Designing a nanobody against a soybean auxin-induced protein

The target is an auxin-induced protein from Glycine subgenus Soja, possibly a single domain of it: MDEDAPPQKRLKAPEVAIKVQMQGIAVVRAVNLTTLDGYDQLVDELEKMFDIKGQLQNKNKWVVLYADDDGDTILVGDEPWPEFCQVVRRILICSSQAVHY

The starting nanobody, numbered sequentially along its chain, is: QVQLVESGGGVVQAGGSLRLSCAASGSDSITLITAWYRQAPGNVRRLVAAILGSGTPVNYEDSVRGRFTISRDNAENTVSLQMNSLKPEDTAIYYCNVISLDRDTEQIPSSWGQGTQVTVSS

In silico complex, binder last:
């Protein structure tokens, strides 16, 4: 009897990119977190992706959120990078007027 | 489109309390941010408080900190603003704003309620 569990596959999606959506933009994009080493690189990639260089650092314009497995919406950046990579299912960029960093 | 119904406004004496509610309906969407704004006569609309879809409060205007509490009831898809120790300067029209992900269109629209009047008399 093969008791060895099937591999614990709570790994980062190997080739699967995380969906990225931005308020006001109809096109859904994707980012591969396995090629990134932290939030600074993530922010750079998101800014390139939507041609908004410098604007995600503007606290009066955009906020970056993510949805986890349960559909909860959480601010990006509050947890350690490896933990974020394990739980993120979708990244969402929204107007930041309501959010104070 | 998410439709928003605000309620709970009214006239109250200084020092009193009111509880505003914002109920979202009519859409297959995921709520990302809900915020209360207020607009006093002759002034611009200003943020009062905001909460994430997860139920984590993320902002309070300094003048309401400690007196107002924003909270979310996920079962009823309702966000409330409990306003205690009300002052005449809290008199305003209060507006609910919801930023949500529309799962059908994959867009992130912003929706506003019609507003509810709060009047605090001395």
């Amino acid at each position: 009897m093969d008791e060895d569990a099937p591999p614990q596959k709570r790994l980062k999606a190997p080739e699967v990119a995380i969906k990225v959506q931005m308020q006001g933009i109809a096109v859904v994009r994707a980012v591969n977190l396995t090629t990134l080493d932290g939030y600074d690189q993530l922010v750079d990639e998101l800014e390139k992706m939507f041609d908004i260089k410098g604007q995600l650092q503007n606290k009066n314009k955009w906020v970056v959120l993510y949805a986890d497995d349960d559909g909860d919406t959480i601010l990006v950046g509050d947890e350690p990078w490896p933990e974020f990579c394990q739980v993120v299912r979708r990244i969402l960029i929204c107007s930041s007027q309501a959010v104070h960093y | 489109q998410v439709q928003l119904v605000e309620s709970g406004g009214g006239v109250v004496q200084a020092g009193g309390s009111l509880r505003l509610s914002c109920a979202a309906s009519g859409s297959d969407s995921i709520t990302l941010i809900t915020a209360w704004y207020r607009q006093a006569p002759g002034n611009v609309r200003r943020l009062v408080a905001a909460i994430l879809g997860s139920g984590t409060p993320v902002n309070y205007e300094d003048s309401v900190r400690g007196r107002f509490t924003i909270s979310r009831d996920n079962a009823e898809n309702t966000v409330s603003l409990q306003m205690n120790s009300l002052k005449p300067e809290d008199t305003a029209i209060y507006y609910c704003n919801v930023i949500s992900l529309d799962r059908d269109t994959e867009q992130i629209p912003s929706s506003w309620g019609q507003g509810t009047q709060v009047t605090v008399s001395s």

All structures here are computed, and the effect of each mutation is inferred from those predictions rather than measured.

Step 1 introduces p.Asn59Tyr/p.Leu101Asp, and the variant is predicted to bind more weakly. In CDR2, Asn59 hydrogen-bonds to the backbone of target Ala98 and rests against target His100, whereas tyrosine finds no lasting partner. In CDR3, Leu101 lies against target Gln21, Arg90 and Leu92, and aspartate trades this packing for a salt bridge to Arg90. The nanobody shifts, and the new charge pair apparently cannot cover the losses, though neither mutation can be blamed alone. The starting sequence remains the working design.

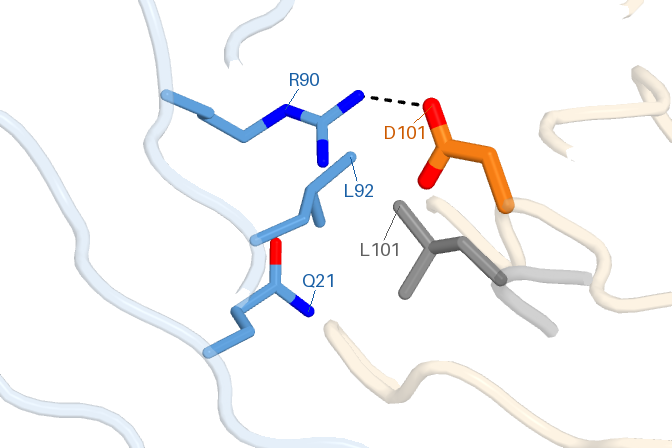
The p.Leu101Asp site, with the old side chain in gray, the new one in orange, and target Gln21, Arg90 and Leu92 in blue. These views use one predicted model apiece and draw its polar contacts as dashes; the text follows the consensus of the predictions, so the two can differ.

Step 2, p.Arg103Trp, is predicted to be harmless. Arg103 in CDR3 sits near target Arg90, an unfavorable pairing of positive charges. Tryptophan removes the charge but only grazes Arg90. Relieving this repulsion seems to be worth little by itself, and the mutation is not kept.

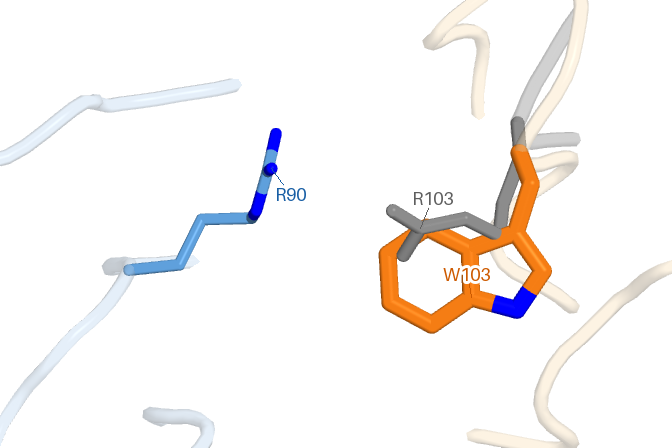
The p.Arg103Trp site beside target Arg90.

In step 3, p.Ser54Lys leaves predicted binding about the same. Ser54 in CDR2 hydrogen-bonds to the backbone of target Thr73. Lysine gives up that bond and brushes target Asp72 without forming a salt bridge, while binder Glu106 loses touch with target Val28. The serine's bond appears dispensable here, but the working design stays as it is.

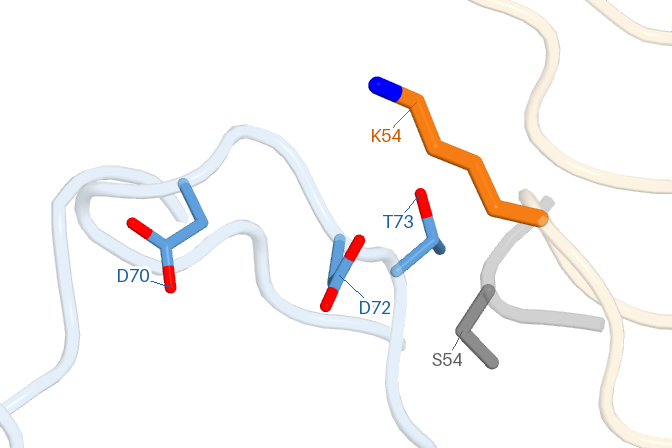
The p.Ser54Lys site with target Asp70, Asp72 and Thr73.

Step 4 makes p.Leu32Asp, which is predicted to destabilize the complex severely. Leu32 in CDR1 nestles against target Thr73, Leu92 and Cys94, a largely nonpolar patch. With aspartate, no reliable binding arrangement emerges, so there are no new contacts to read. A likely cause is the cost of stripping water from a carboxylate with no positive partner in that patch. Leucine stays.

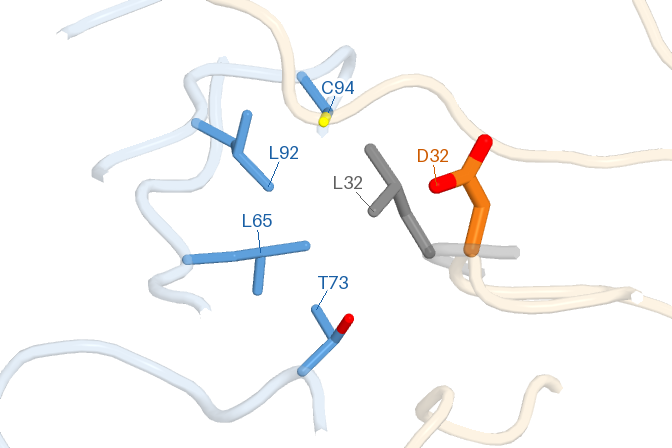
The p.Leu32Asp variant laid onto the earlier pose, with target Leu65, Thr73, Leu92 and Cys94.

Step 5 tests p.Ile33Tyr, and the prediction is weaker binding. Ile33 in CDR1 touches target Leu65, and tyrosine reaches target Val63 as well. However, the nanobody moves: its Tyr37 picks up target Asn60 and Ser96, while its Leu32 leaves target Leu92 and its Leu47 and Ala50 leave target Ala98. The ring may fit only by displacing other parts of the interface, and it is dropped.

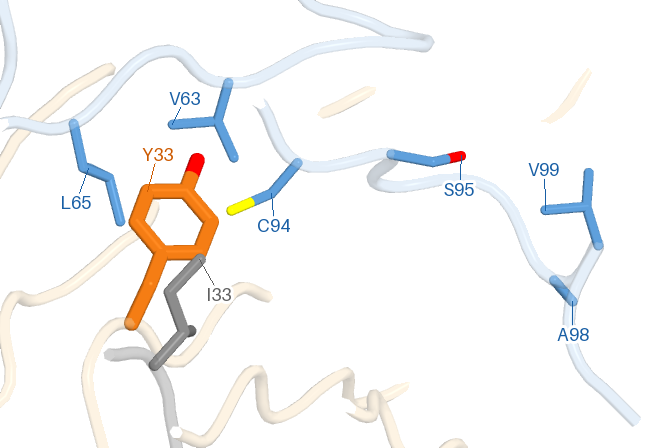
The p.Ile33Tyr site with target Val63, Leu65, Cys94, Ser95, Ala98 and Val99.

In step 6, p.Pro109Tyr is predicted to be helpful. Both proline and tyrosine at this CDR3 position make only glancing contact with target Gln23, so direct contacts do not explain the gain. Nearby, binder Gln107 gains a hydrogen bond to the backbone of target Ala26, and binder Ile108 loses its backbone bond to Gln23. Removing proline's rigid ring may let the loop settle differently. Tyr109 joins the working design.

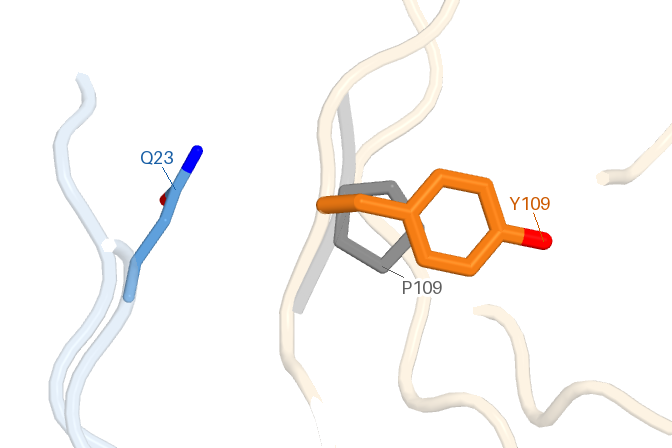
The p.Pro109Tyr site next to target Gln23.

Step 7 pairs p.Ala50Leu/p.Val58Ile in CDR2, with a neutral effect on predicted binding. Ala50 lies against target Ala98, whereas leucine meets target Ser96. Val58 skims target Ala98, Val99 and His100, whereas isoleucine packs against target Val63. Binder Asn59 loses its hold on Ala98, and binder Ile33 gains target Cys94. The larger side chains seem to exchange one set of contacts for a comparable one, and neither is carried forward.

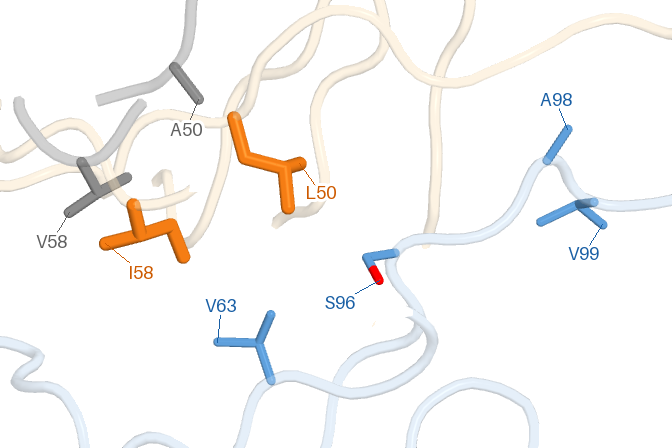
The p.Ala50Leu/p.Val58Ile sites with target Val63, Ser96, Ala98 and Val99.

With p.Ile99Pro, step 8 is predicted to be very harmful. Ile99 in CDR3 rests on target Cys94, and the proline variant cannot be placed on the target with any certainty. Proline lacks a backbone NH and restricts the chain's angles, so it may distort the base of CDR3 as well as remove a nonpolar contact. Isoleucine is retained.

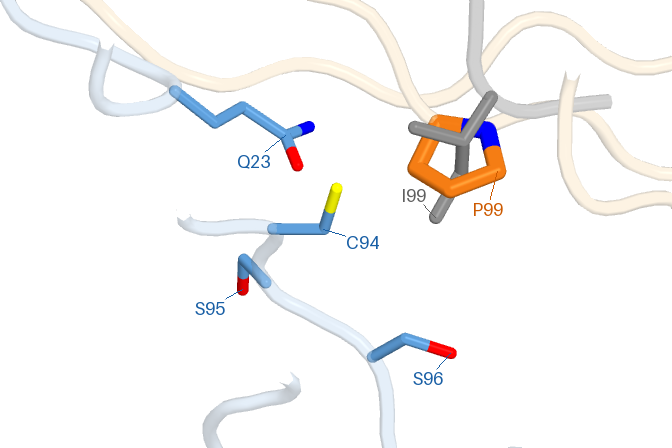
The p.Ile99Pro variant superimposed on the earlier pose, with target Gln23, Cys94, Ser95 and Ser96.

Step 9, p.Ala50Gly, is predicted to destabilize the complex. Glycine has no methyl group to set against target Ala98 and makes no persistent contact. Binder Asn59 also lets go of Ala98, although binder Ile33 and Ile99 gain target Cys94 and Gln23, respectively. Since leucine was tolerated in step 7, position 50 probably needs some nonpolar side chain to fill the space. Alanine stays.

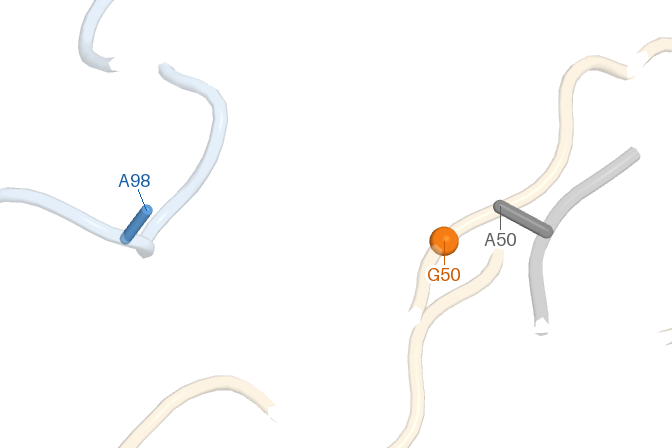
The p.Ala50Gly site facing target Ala98.

In step 10, the p.Asn59Arg/p.Leu101Arg variant is expected to bind more weakly. Arg59 lies against target Asn60, abandoning the asparagine's hydrogen bond and packing at target Ala98. Arg101 still touches target Arg90, as leucine does, but brings a like charge close to it. Binder Ile108 also loses target Met22 and Cys94. Either the repulsion or the lost contacts could account for the result, and the pair is discarded.

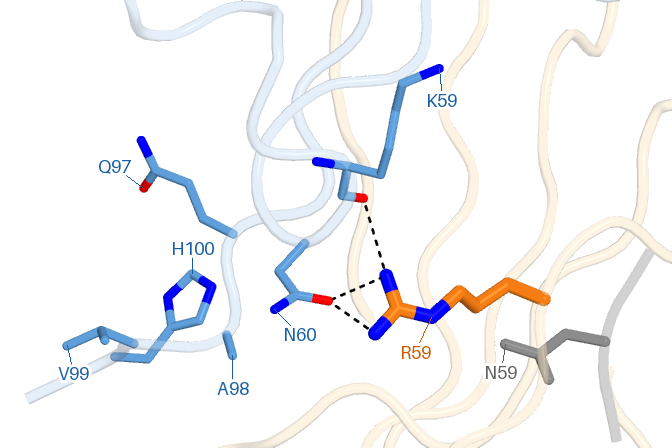
The p.Asn59Arg site with target Lys59, Asn60, Gln97, Ala98, Val99 and His100.

Step 11 brings p.Arg103Leu/p.Ile108Trp to CDR3, and the pair is predicted to stabilize the complex. Arg103 has no consistent contact by now, and leucine only lightly meets target Arg90. Trp108 covers the same target residues as isoleucine (Gln21, Met22, Gln23, Leu92 and Cys94), plausibly more fully with its broad ring. Elsewhere, binder Val58 gains a backbone hydrogen bond with target His100, and binder Leu32 replaces Ile33 on target Leu65, while binder Ile99 leaves Cys94. The two mutations cannot be credited separately, and both enter the working design.

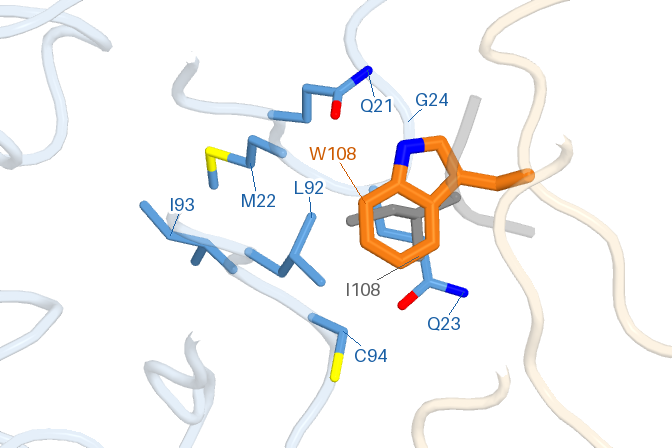
The p.Ile108Trp site with target Gln21, Met22, Gln23, Gly24, Leu92, Ile93 and Cys94.

Step 12 combines p.Thr31Trp/p.Leu101Ile, and much weaker binding is predicted. Thr31 in CDR1 makes a backbone hydrogen bond to target Thr73, which tryptophan merely brushes. Ile101 packs against target Leu92, where leucine is now only in loose contact. Against that gain, the backbone bonds from binder Leu32 to Thr73 and from binder Val58 to target His100 disappear. The bulky ring may unsettle CDR1, but this pair does not isolate it. Neither mutation is kept.

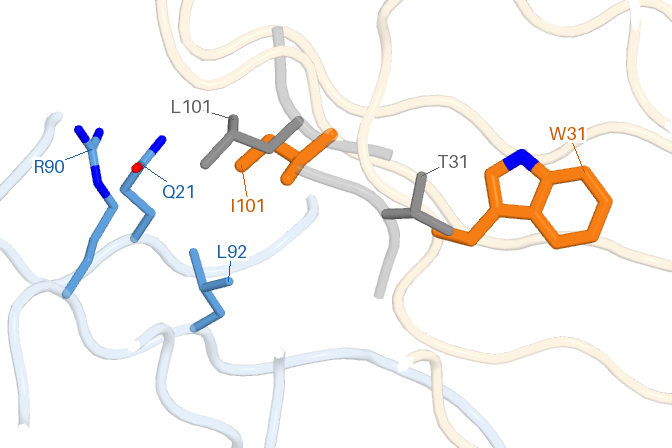
The p.Thr31Trp/p.Leu101Ile variant in close-up, with target Gln21, Arg90 and Leu92.

In step 13, p.Leu103Trp is predicted to be strongly harmful. Where leucine just reaches target Arg90, tryptophan packs against both Arg90 and target Ala67. The nanobody shifts, and its Thr31 and Leu32 lose their backbone bonds to target Thr73. Tryptophan here was harmless in step 2, so its effect depends on context: with Trp108 and Tyr109 present, the ring may be accommodated only at the expense of CDR1. Leu103 remains.

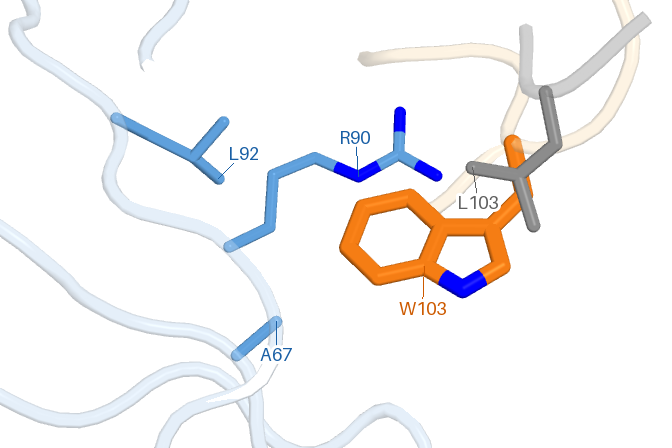
The p.Leu103Trp site with target Ala67, Arg90 and Leu92.

Step 14 makes p.Leu32Ile, and the variant is predicted to bind more tightly. Leucine contacts target Leu65, Leu92 and Cys94. Isoleucine keeps Leu92 and the backbone bond to target Thr73, and packs on Thr73 in place of Leu65 and Cys94. Binder Leu101 and Glu106 gain target Gln21 and Val28, respectively, while binder Thr31 loses its bond to Thr73. Read with step 4, this suggests a nonpolar site where isoleucine's branching, close to the backbone, suits the target strand. Ile32 is adopted.

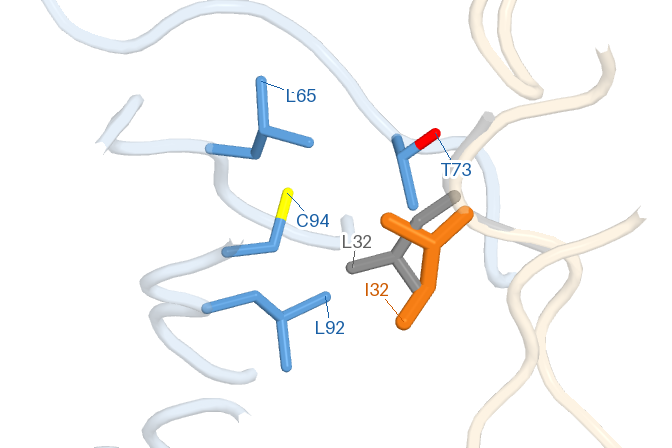
The p.Leu32Ile site with target Leu65, Thr73, Leu92 and Cys94.

Step 15 tries p.Val58Ile alone, and it is predicted to be harmful. Val58 now packs against target Val99 and shares a backbone hydrogen bond with target His100. Isoleucine loses both and only skims target Leu75, while binder Leu47, Ala50 and Asn59 lose contacts with target Ala98. The same mutation was tolerated in step 7, but alongside Leu50 and before valine had these contacts to lose. The extra carbon now seems to dislodge the target's C-terminal tail, so valine stays.

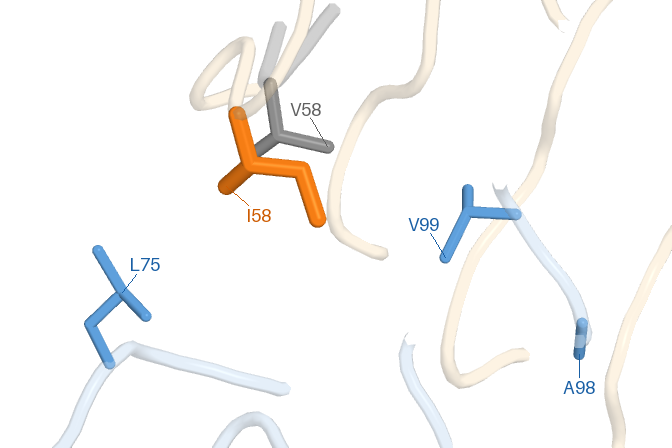
The p.Val58Ile site with target Leu75, Ala98 and Val99.

In step 16, p.Gly53Lys is predicted to destabilize the complex greatly. Gly53 in CDR2 makes a backbone hydrogen bond to target Thr73, which lysine hardly touches. The nanobody shifts, its Ser54 loses a backbone bond to Thr73, and its Leu47 and Ala50 leave target Ala98. This close approach probably relies on glycine's small size or backbone flexibility, and Gly53 is retained.

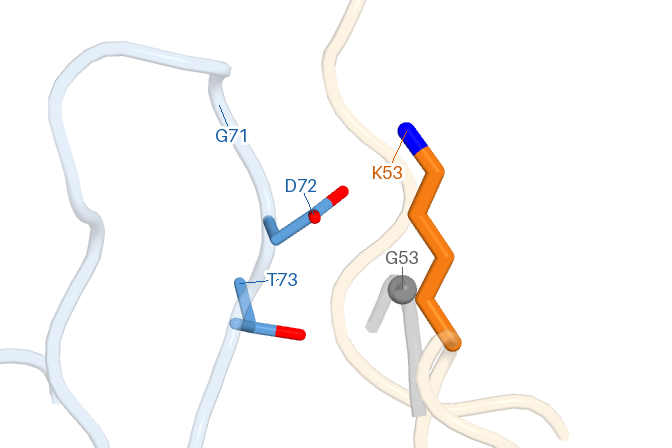
The p.Gly53Lys site with target Gly71, Asp72 and Thr73.

The best design overall carries p.Leu32Ile/p.Arg103Leu/p.Ile108Trp/p.Pro109Tyr. It has a confidently modelled interface and is predicted to bind much more tightly than the starting nanobody.

Its sequence is: QVQLVESGGGVVQAGGSLRLSCAASGSDSITIITAWYRQAPGNVRRLVAAILGSGTPVNYEDSVRGRFTISRDNAENTVSLQMNSLKPEDTAIYYCNVISLDLDTEQWYSSWGQGTQVTVSS

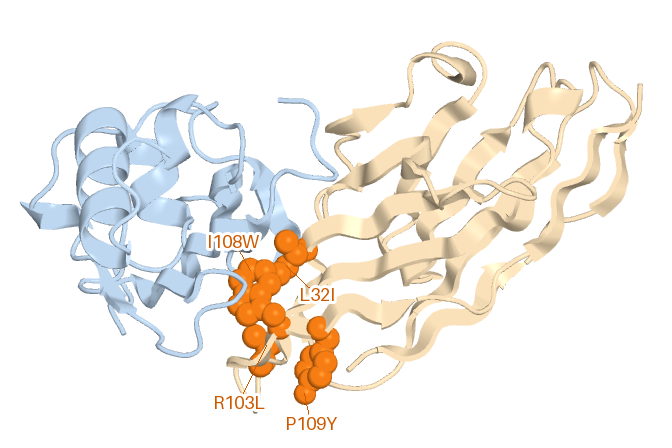
The whole final complex, with the target in pale blue, the nanobody in pale orange, and side chains that differ from the start as orange spheres.

For this target, the predictions favor nonpolar cover over the strands around its Leu65, Leu92 and Cys94. The binder supplies this through aliphatic residues at 32, 33 and 52, with isoleucine preferred at 32, and through Trp108, which extends to target Gln21, Met22 and Gln23. Beside these, binder Leu101 meets Gln21, and binder Glu106 forms a salt bridge with target Lys19. Leucine at 103, in company with Trp108, and tyrosine in place of proline at 109 are favored despite little direct contact.

The predictions also favor preserving two sites of backbone hydrogen bonding. Target Thr73 is held by binder Ile32, Gly53 and Ser54, with glycine apparently needed at 53 and more latitude at 54. The target's tail, from Ala98 to His100, is held by the compact Ala50, Val58 and Asn59, supported by framework Leu47. They disfavor aspartate at binder position 32, proline at 99, glycine at 50, lysine at 53, tyrosine at 33 and, in the mature interface, isoleucine at 58 or tryptophan at 103. Charges at 101 appear only in unfavorable pairs, so that warning is less certain. Throughout, a larger side chain or a new salt bridge is worth little if the existing contacts must move to admit it.